The target is the sulfur carrier protein ThiS from Veillonella: MVRLLVNGNSVEIAEPISLAHWLESKGYGIKTVAVELDGTIVGPEAYEAIILSDGMQIEVVSFVGGG

The starting binder is an antibody Fv: VH: EVQLVQSGAEVKKPGESLKISCKGSGYTSRFLLIGWVRQMPGKGLEWMGLIIPYFGFIEYSPSFQGQVTISADKSITTAYLQWSSLKASDTAMYYCARMLLVLGDGLESWGQGTLVTVSS VL: DIVMTQTPLSSPVTLGQPASISCRSSQSLLWNDEYNLLSWLQQRPGQPPRLLIYEASNRASGVPDRFSGSGAGTDFTLKISRVEAEDVGVYYCMQYYELPYTFGGGTKVEIK

Predicted complex (target, then binder):
């Protein structure tokens, strides 16, 4: 069980997954979002390498549907 | 809760420059998505463009590309809309708004509007 | 650009009677097979717009339950179950499916 804070809201996922996988699972396109993870802006080049773990804080902005 | 306060009404002549502001206060996120909307007298709403100040992302409606400049303060709390040379056809009410986010929880708020009057 | 078409242009309504406003988009607003990225705004005379409905059917905070949104894909409806005097104004649909964001032309609700 991984508990995250996403845009100020509590979110649970069953197991650790990459940030890239998580974004994809929510329908986000990597070109239509902006992400800050635990106070640090992260770019698409890092999404696959970052594994979401318990207590991480994600701020994600999507300004349109679909990517 | 984000509150947006816009600069006061302006009376200008054609050819003059103008920069109006939209300042956020209260509950704020570094990821504010600020849009600018024009409403000409007696007309509907027209989206002009948006800015996400923290990321420096700016996008214009094709109808307004090259006609206005959208910018933000480096403090990321104030967005601006500016004209280098006003026309009489720029006479309108201008709103800023914190726009909806996809999968957001309905947090949209609007400034009070800035009336811009351009006449000779 | 996605074209948003509202009908009617004007909706005069007797106090206490329902009103229904239609919005049609030139392409589907359904995102991720789940979310219709359509909002409804109210603009009372002399006031800035106010969000009523997001994601086609979710009422924004503080919006009375006499307002409801429905529809999917390209066809959307805003209903006011019992029109009150404070509901006078212009109602706009807006799509946030893609840039540029676009508004419908507006529907004026007024008391006859």
């Amino acid at each position: 069980m991984v508990r995250l804070l996403v845009n100020g809201n509590s979110v649970e996922i069953a197991e650790p997954i990459s940030l890239a996988h998580w974004l994809e699972s929510k329908g986000y396109g990597i070109k239509t979002v902006a992400v800050e993870l635990d106070g640090t802006i992260v770019g698409p080049e890092a999404y696959e390498a970052i594994i979401l773990s318990d207590g991480m804080q994600i701020e994600v902005v999507s300004f349109v549907g679909g990517g | 809760e984000v509150q947006l306060v816009q600069s006061g009404a302006e009376v200008k002549k054609p050819g003059e420059s103008l920069k109006i502001s939209c300042k956020g206060s209260g509950y704020t996120s570094r990821f504010l998505l600020i849009g600018w909307v024009r409403q000409m007298p007696g007309k509907g709403l027209e989206w002009m463009g948006l800015i996400i100040p923290y990321f420096g992302f700016i996008e214009y409606s094709p109808s307004f590309q090259g006609q206005v400049t959208i910018s933000a303060d480096k403090s990321i709390t104030t967005a601006y809309l500016q004209w280098s040379s006003l026309k009489a056809s720029d006479t309108a009410m201008y709103y800023c708004a914190r726009m909806l986010l996809v999968l957001g929880d309905g947090l949209e708020s609007w400034g009070q509007g800035t009336l811009v009057t351009v006449s000779s | 650009d996605i074209v948003m078409t509202q009908t009617p242009l004007s909706s005069p309504v007797t106090l206490g009677q329902p009103a229904s406003i239609s919005c049609r988009s030139s392409q589907s607003l359904l995102w991720n097979d789940e979310y219709n990225l359509l909002s409804w705004l109210q603009q009372r005379p002399g006031q800035p717009p106010r969000l009523l409905i997001y994601e086609a059917s979710n009422r924004a905070s503080g919006v009375p339950d006499r307002f409801s949104g429905s529809g999917a894909g390209t066809d959307f409806t805003l209903k006011i179950s019992r029109v009150e005097a404070e509901d006078v104004g212009v109602y706009y649909c807006m799509q946030y499916y893609e840039l540029p964001y676009t508004f419908g032309g507006g529907t004026k609700v007024e008391i006859k």

The site on ThiS spans strand residues A34 to E36 and E59 to S62, the tail from F63 to G67, and neighbours including K26, Y28 and I41. Binder residues are marked HC (heavy chain) or LC (light chain) and numbered sequentially along each chain; unmarked residues belong to the target. All structures here are computer models, and all binding effects are predicted from them, not measured. Each trial modifies the incumbent, the best design so far.

## Trial 1: HC 55 and LC 97

The changes are F to P at HC position 55 and Y to F at LC position 97. The starting design has no reliable pose, so its residues have no assignable contacts. The predicted effect is neutral, and the start remains the incumbent.

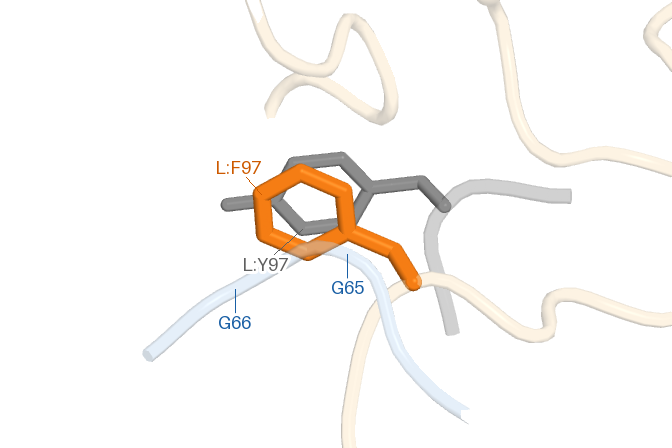
Y to F at LC 97 near target G65 and G66, with the old side chain gray, the new one orange and the target blue. Each close-up shows one of several predicted models, with close polar atoms joined by dashes; the text counts only contacts that most of the models share.

## Trial 2: HC 103

CDR-H3 takes L to Y at HC position 103. The prediction is essentially unchanged, and the larger, aromatic side chain leaves the pose unresolved.

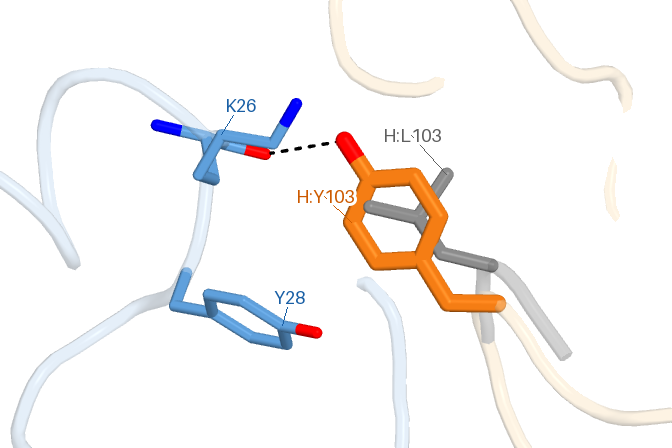
L to Y at HC 103, with target K26 and Y28.

## Trial 3: HC 101 and LC 96

L to G at HC position 101 removes a side chain, while Y to F at LC position 96 removes a hydroxyl. Together they have a neutral predicted effect.

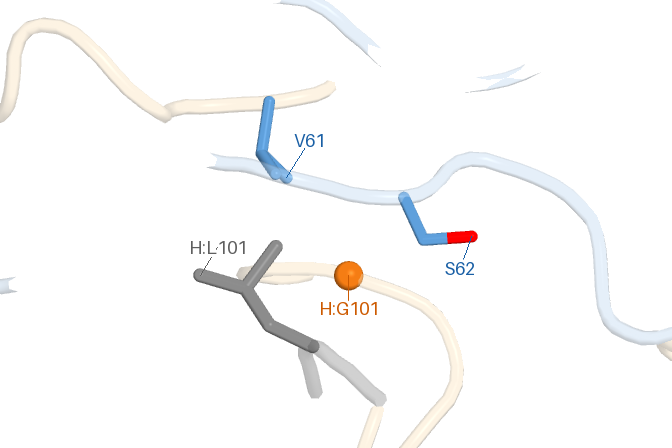
L to G at HC 101, with target V61 and S62.

## Trial 4: LC 97

Y to T at LC position 97 puts a small polar residue in CDR-L3. Its predicted effect is negligible, and the binder's placement stays uncertain.

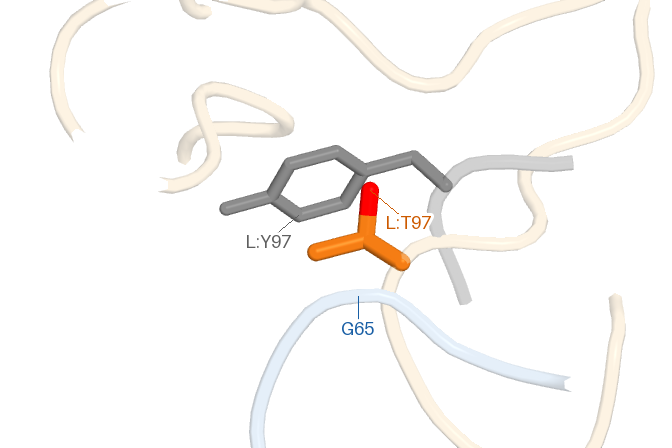
Y to T at LC 97, with target G65.

## Trial 5: HC 55 and HC 57

Two CDR-H2 rings give way to polar groups: F to N at HC position 55 and F to S at HC position 57. The result is predicted to be neutral.

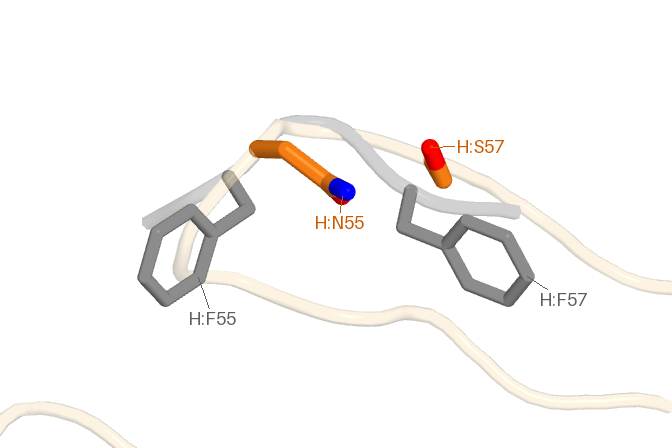
F to N at HC 55 and F to S at HC 57, with the old binder overlaid on the new pose.

## Trial 6: HC 55

F to K at HC position 55 introduces a positive charge. No appreciable effect is predicted, and no dependable pose emerges.

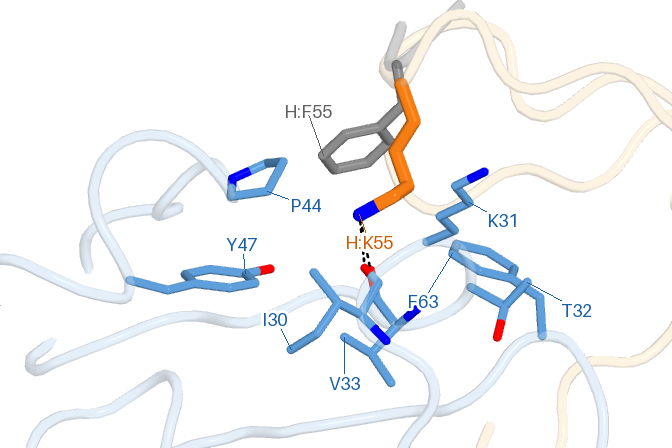
F to K at HC 55 in overlay, with target residues including K31, T32 and F63.

## Trial 7: HC 30

R to P at HC position 30 removes a charge from CDR-H1. The predicted effect is again neutral, leaving the start as incumbent. Ties between designs that lack a settled pose say little about which side chains an interface needs.

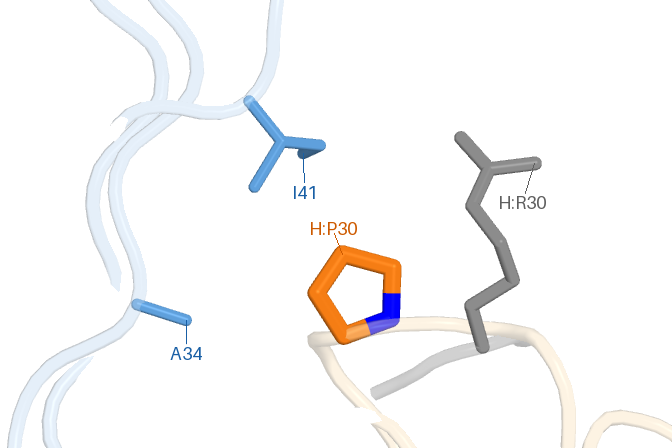
R to P at HC 30 in overlay, with target A34 and I41.

## Trial 8: HC 31 and LC 101

The changes are F to R at HC position 31 and Y to R at LC position 101, neither old residue having assignable contacts. The predicted effect is strongly positive, and this variant becomes the incumbent.

A credible pose now appears. LC R101 hydrogen bonds to the backbone of F63, while HC R31 grazes N7, V60 and V61. Arginine's long reach and hydrogen bond donors may suit exposed backbone here, though neither change can be credited separately.

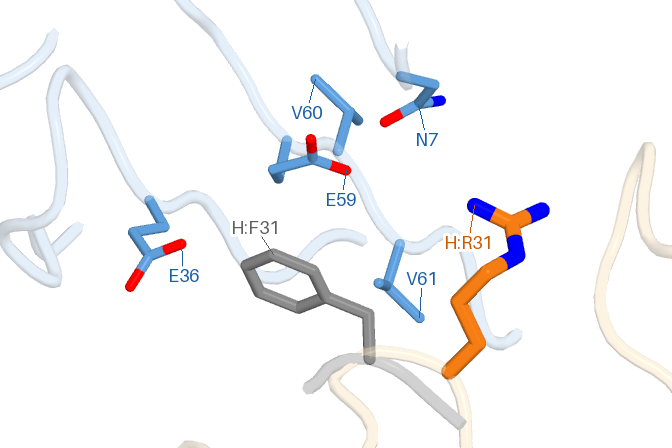
F to R at HC 31, with target N7, E36, E59, V60 and V61.

## Trial 9: HC 57 and LC 97

F to Y at HC position 57 accompanies Y to T at LC position 97. HC F57 rests on F63; LC Y97 lies against G66 and makes backbone hydrogen bonds with G65 and G66. The predicted effect is negative, so the incumbent stays.

HC Y57 still meets F63, and LC T97 keeps the backbone bonds but loses the packing on G66. That loss, or a hydroxyl added in hydrophobic surroundings, could be the cost.

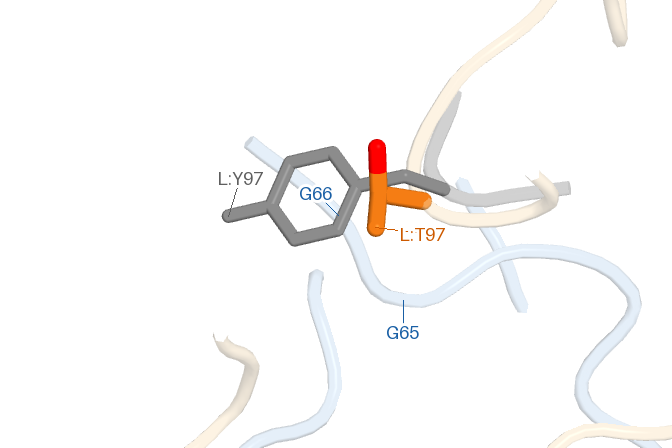
Y to T at LC 97, with target G65 and G66.

## Trial 10: HC 54 and HC 55

This trial makes Y to V at HC position 54 and F to V at HC position 55. HC Y54 hydrogen bonds to E36 and contacts I41, while HC F55 covers A34, V35, E36, I41 and V61. A strongly negative predicted effect rules the pair out.

The variant cannot be placed reliably. Valine has no hydroxyl and is probably too short to cover the surface that either ring does.

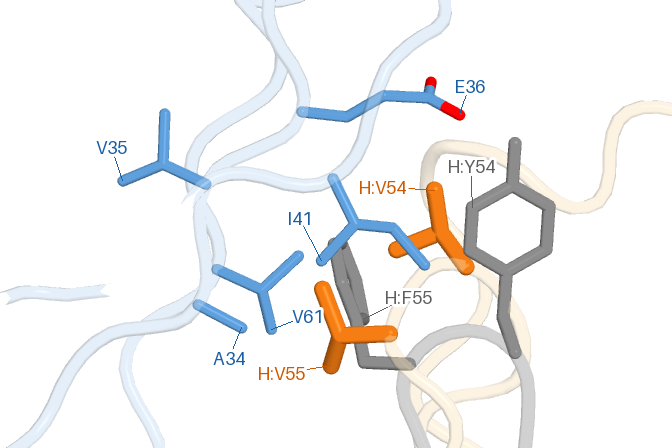
Y to V at HC 54 and F to V at HC 55, with target A34 to E36, I41 and V61.

## Trial 11: HC 52 and HC 55

I to V at HC position 52 shortens a residue touching F63, and F to L at HC position 55 replaces the ring on the patch around A34. The predicted effect is strongly negative, and neither is kept.

The pose again becomes uncertain. Both new residues are hydrophobic, which suggests that size and shape matter too.

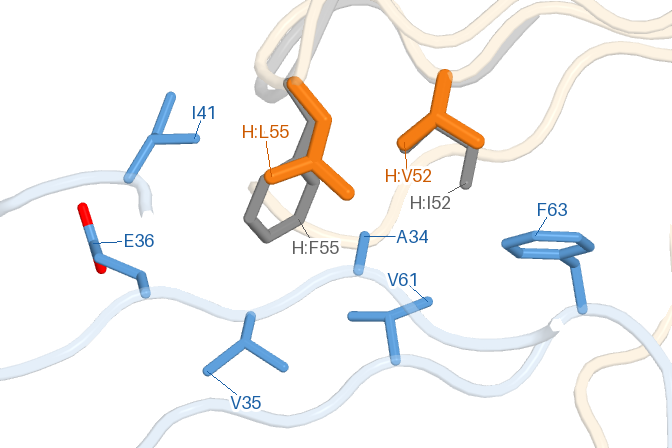
I to V at HC 52 and F to L at HC 55, overlaid on the earlier pose near target A34, I41, V61 and F63.

## Trial 12: HC 30 and HC 55

R to K at HC position 30 is paired with F to L at HC position 55. HC R30 forms a salt bridge with E36 and touches target E59; HC F55 covers the patch around A34. In the prediction, the effect is sharply negative, and the incumbent stands.

No trustworthy contacts remain. Since lysine preserves the charge and HC L55 recurs from the previous trial, suspicion falls on losing the ring.

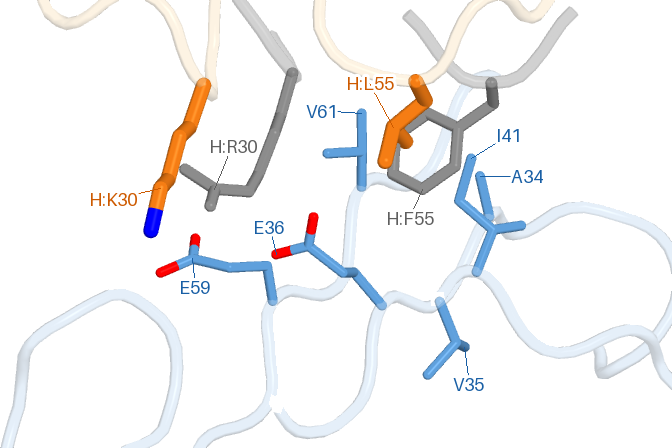
R to K at HC 30 and F to L at HC 55, with target A34 to E36, I41, E59 and V61.

## Trial 13: HC 30 and LC 96

R to K at HC position 30 now comes with Y to F at LC position 96. HC R30 contacts target E36 and E59, and LC Y96 bonds backbone to backbone with G65. The predicted effect is positive, and both changes enter the incumbent.

HC K30 retains the E36 salt bridge and the E59 contact, and LC F96 retains the backbone bond. These contacts do not explain the gain, but the tolerance of lysine further implicates HC L55 in trial 12.

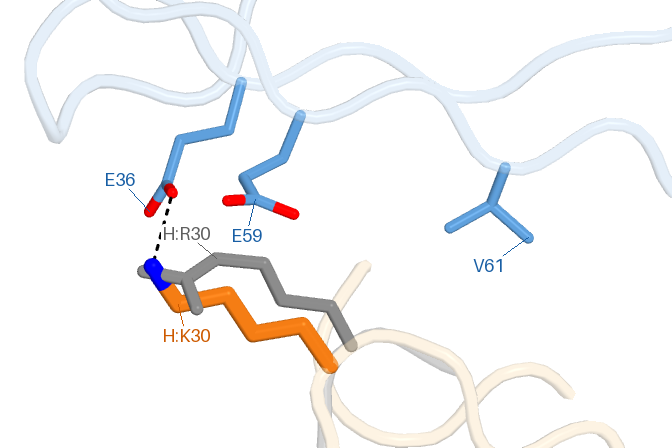
R to K at HC 30, with target E36, E59 and V61.

## Trial 14: HC 52 and HC 57

I to R at HC position 52 and F to P at HC position 57 replace two residues that sit against F63. Their predicted effect is strongly negative, and both are dropped.

The model loses its settled pose. Arginine may bury a charge beside the target's ring, and proline may distort CDR-H2.

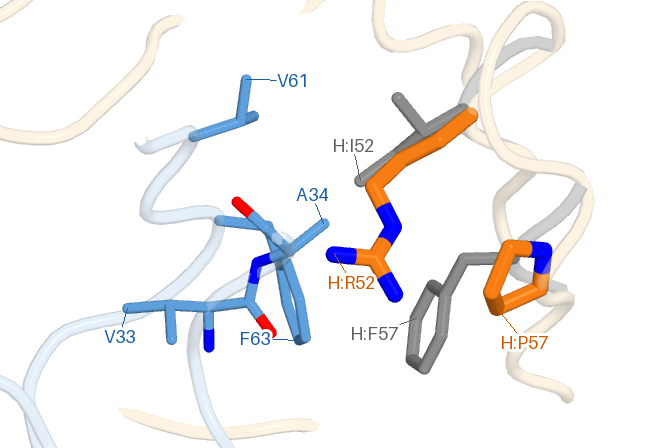
I to R at HC 52 and F to P at HC 57, overlaid on the earlier pose near target V33, A34, V61 and F63.

## Trial 15: HC 31 and LC 97

The changes are R to F at HC position 31 and Y to L at LC position 97. In the incumbent, HC R31 hydrogen bonds to the backbone of V60, and LC Y97 engages G65 and G66. A large negative effect is predicted, so the incumbent holds.

Placement is once more unreliable. Phenylalanine's side chain cannot donate that hydrogen bond, which fits a role for HC R31 in trial 8, although losing the LC ring may also contribute.

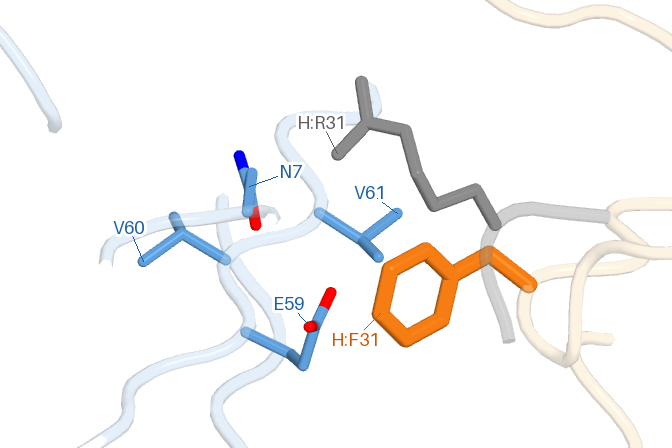
R to F at HC 31, overlaid on the earlier pose near target N7, E59, V60 and V61.

## Trial 16: HC 57

F to V at HC position 57 shrinks a residue in contact with F63. This single change has a positive predicted effect and is carried forward.

HC V57 still touches F63. A compact nonpolar group may fit beside that ring more comfortably than another aromatic does.

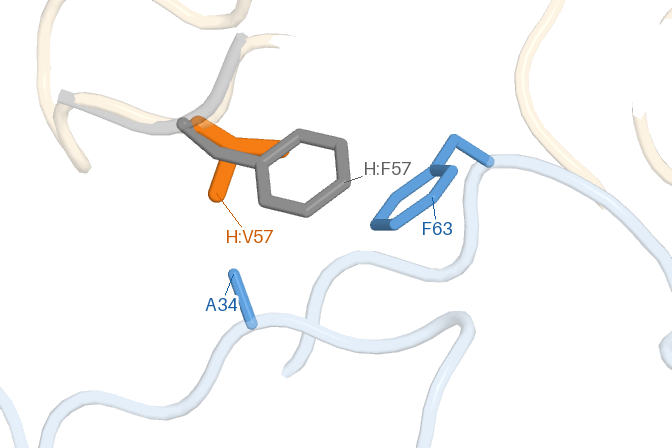
F to V at HC 57, with target A34 and F63.

## Trial 17: HC 52 and LC 98

I to L at HC position 52 joins E to D at LC position 98. HC I52 rests on F63, while LC E98 only brushes V64. The predicted effect is positive, giving a new incumbent.

HC L52 reaches V61 as well as F63, and LC D98 lies against G67. Each change keeps its chemical character while adjusting shape, and either could improve the fit.

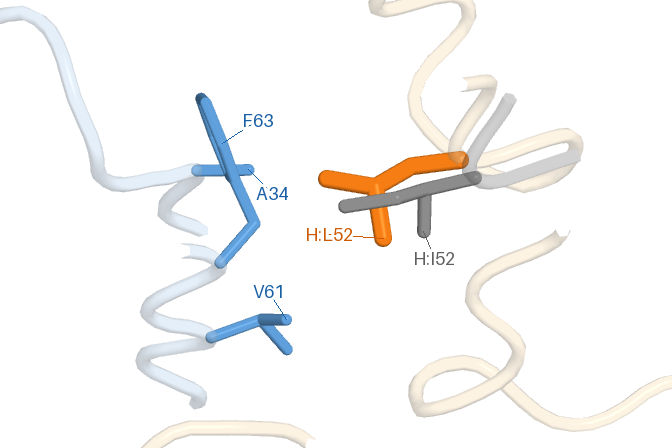
I to L at HC 52, with target A34, V61 and F63.

## The resulting design

The best design is that of trial 17, predicted to be far better than the start. It carries HC K30, R31, L52 and V57 with LC F96, D98 and R101.

Its sequence is: VH: EVQLVQSGAEVKKPGESLKISCKGSGYTSKRLLIGWVRQMPGKGLEWMGLILPYFGVIEYSPSFQGQVTISADKSITTAYLQWSSLKASDTAMYYCARMLLVLGDGLESWGQGTLVTVSS VL: DIVMTQTPLSSPVTLGQPASISCRSSQSLLWNDEYNLLSWLQQRPGQPPRLLIYEASNRASGVPDRFSGSGAGTDFTLKISRVEAEDVGVYYCMQFYDLPRTFGGGTKVEIK

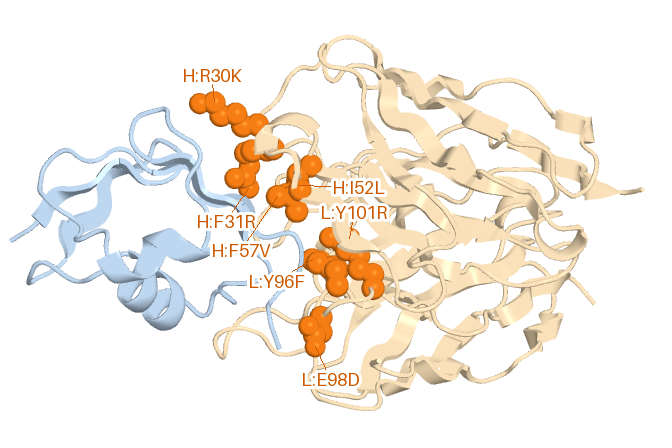
The final complex, with ThiS pale blue, the binder pale orange and side chains that differ from the start as orange spheres.

The predictions favor an aliphatic pocket around target F63, formed by HC L33, L50, L52 and V57 with LC L99. Beside it they favor aromatic rings: HC F55 across the patch from A34 to E36, I41 and V61, and HC Y54 hydrogen bonding to E36. A positive charge at HC 30 also pairs with E36.

Much of the remaining modelled recognition involves target backbone. Arginines at HC 31 and LC 101 bond to V60 and F63, the HC V102 backbone pairs with S62, and LC W31, F96 and Y97 hold the glycine tail.

The predictions disfavor smaller side chains at HC 54 and 55, valine or arginine at HC 52, proline at HC 57, and loss of HC R31 or the LC Y97 ring. These cautions all come from paired changes, with the most consistent evidence supporting phenylalanine at HC 55.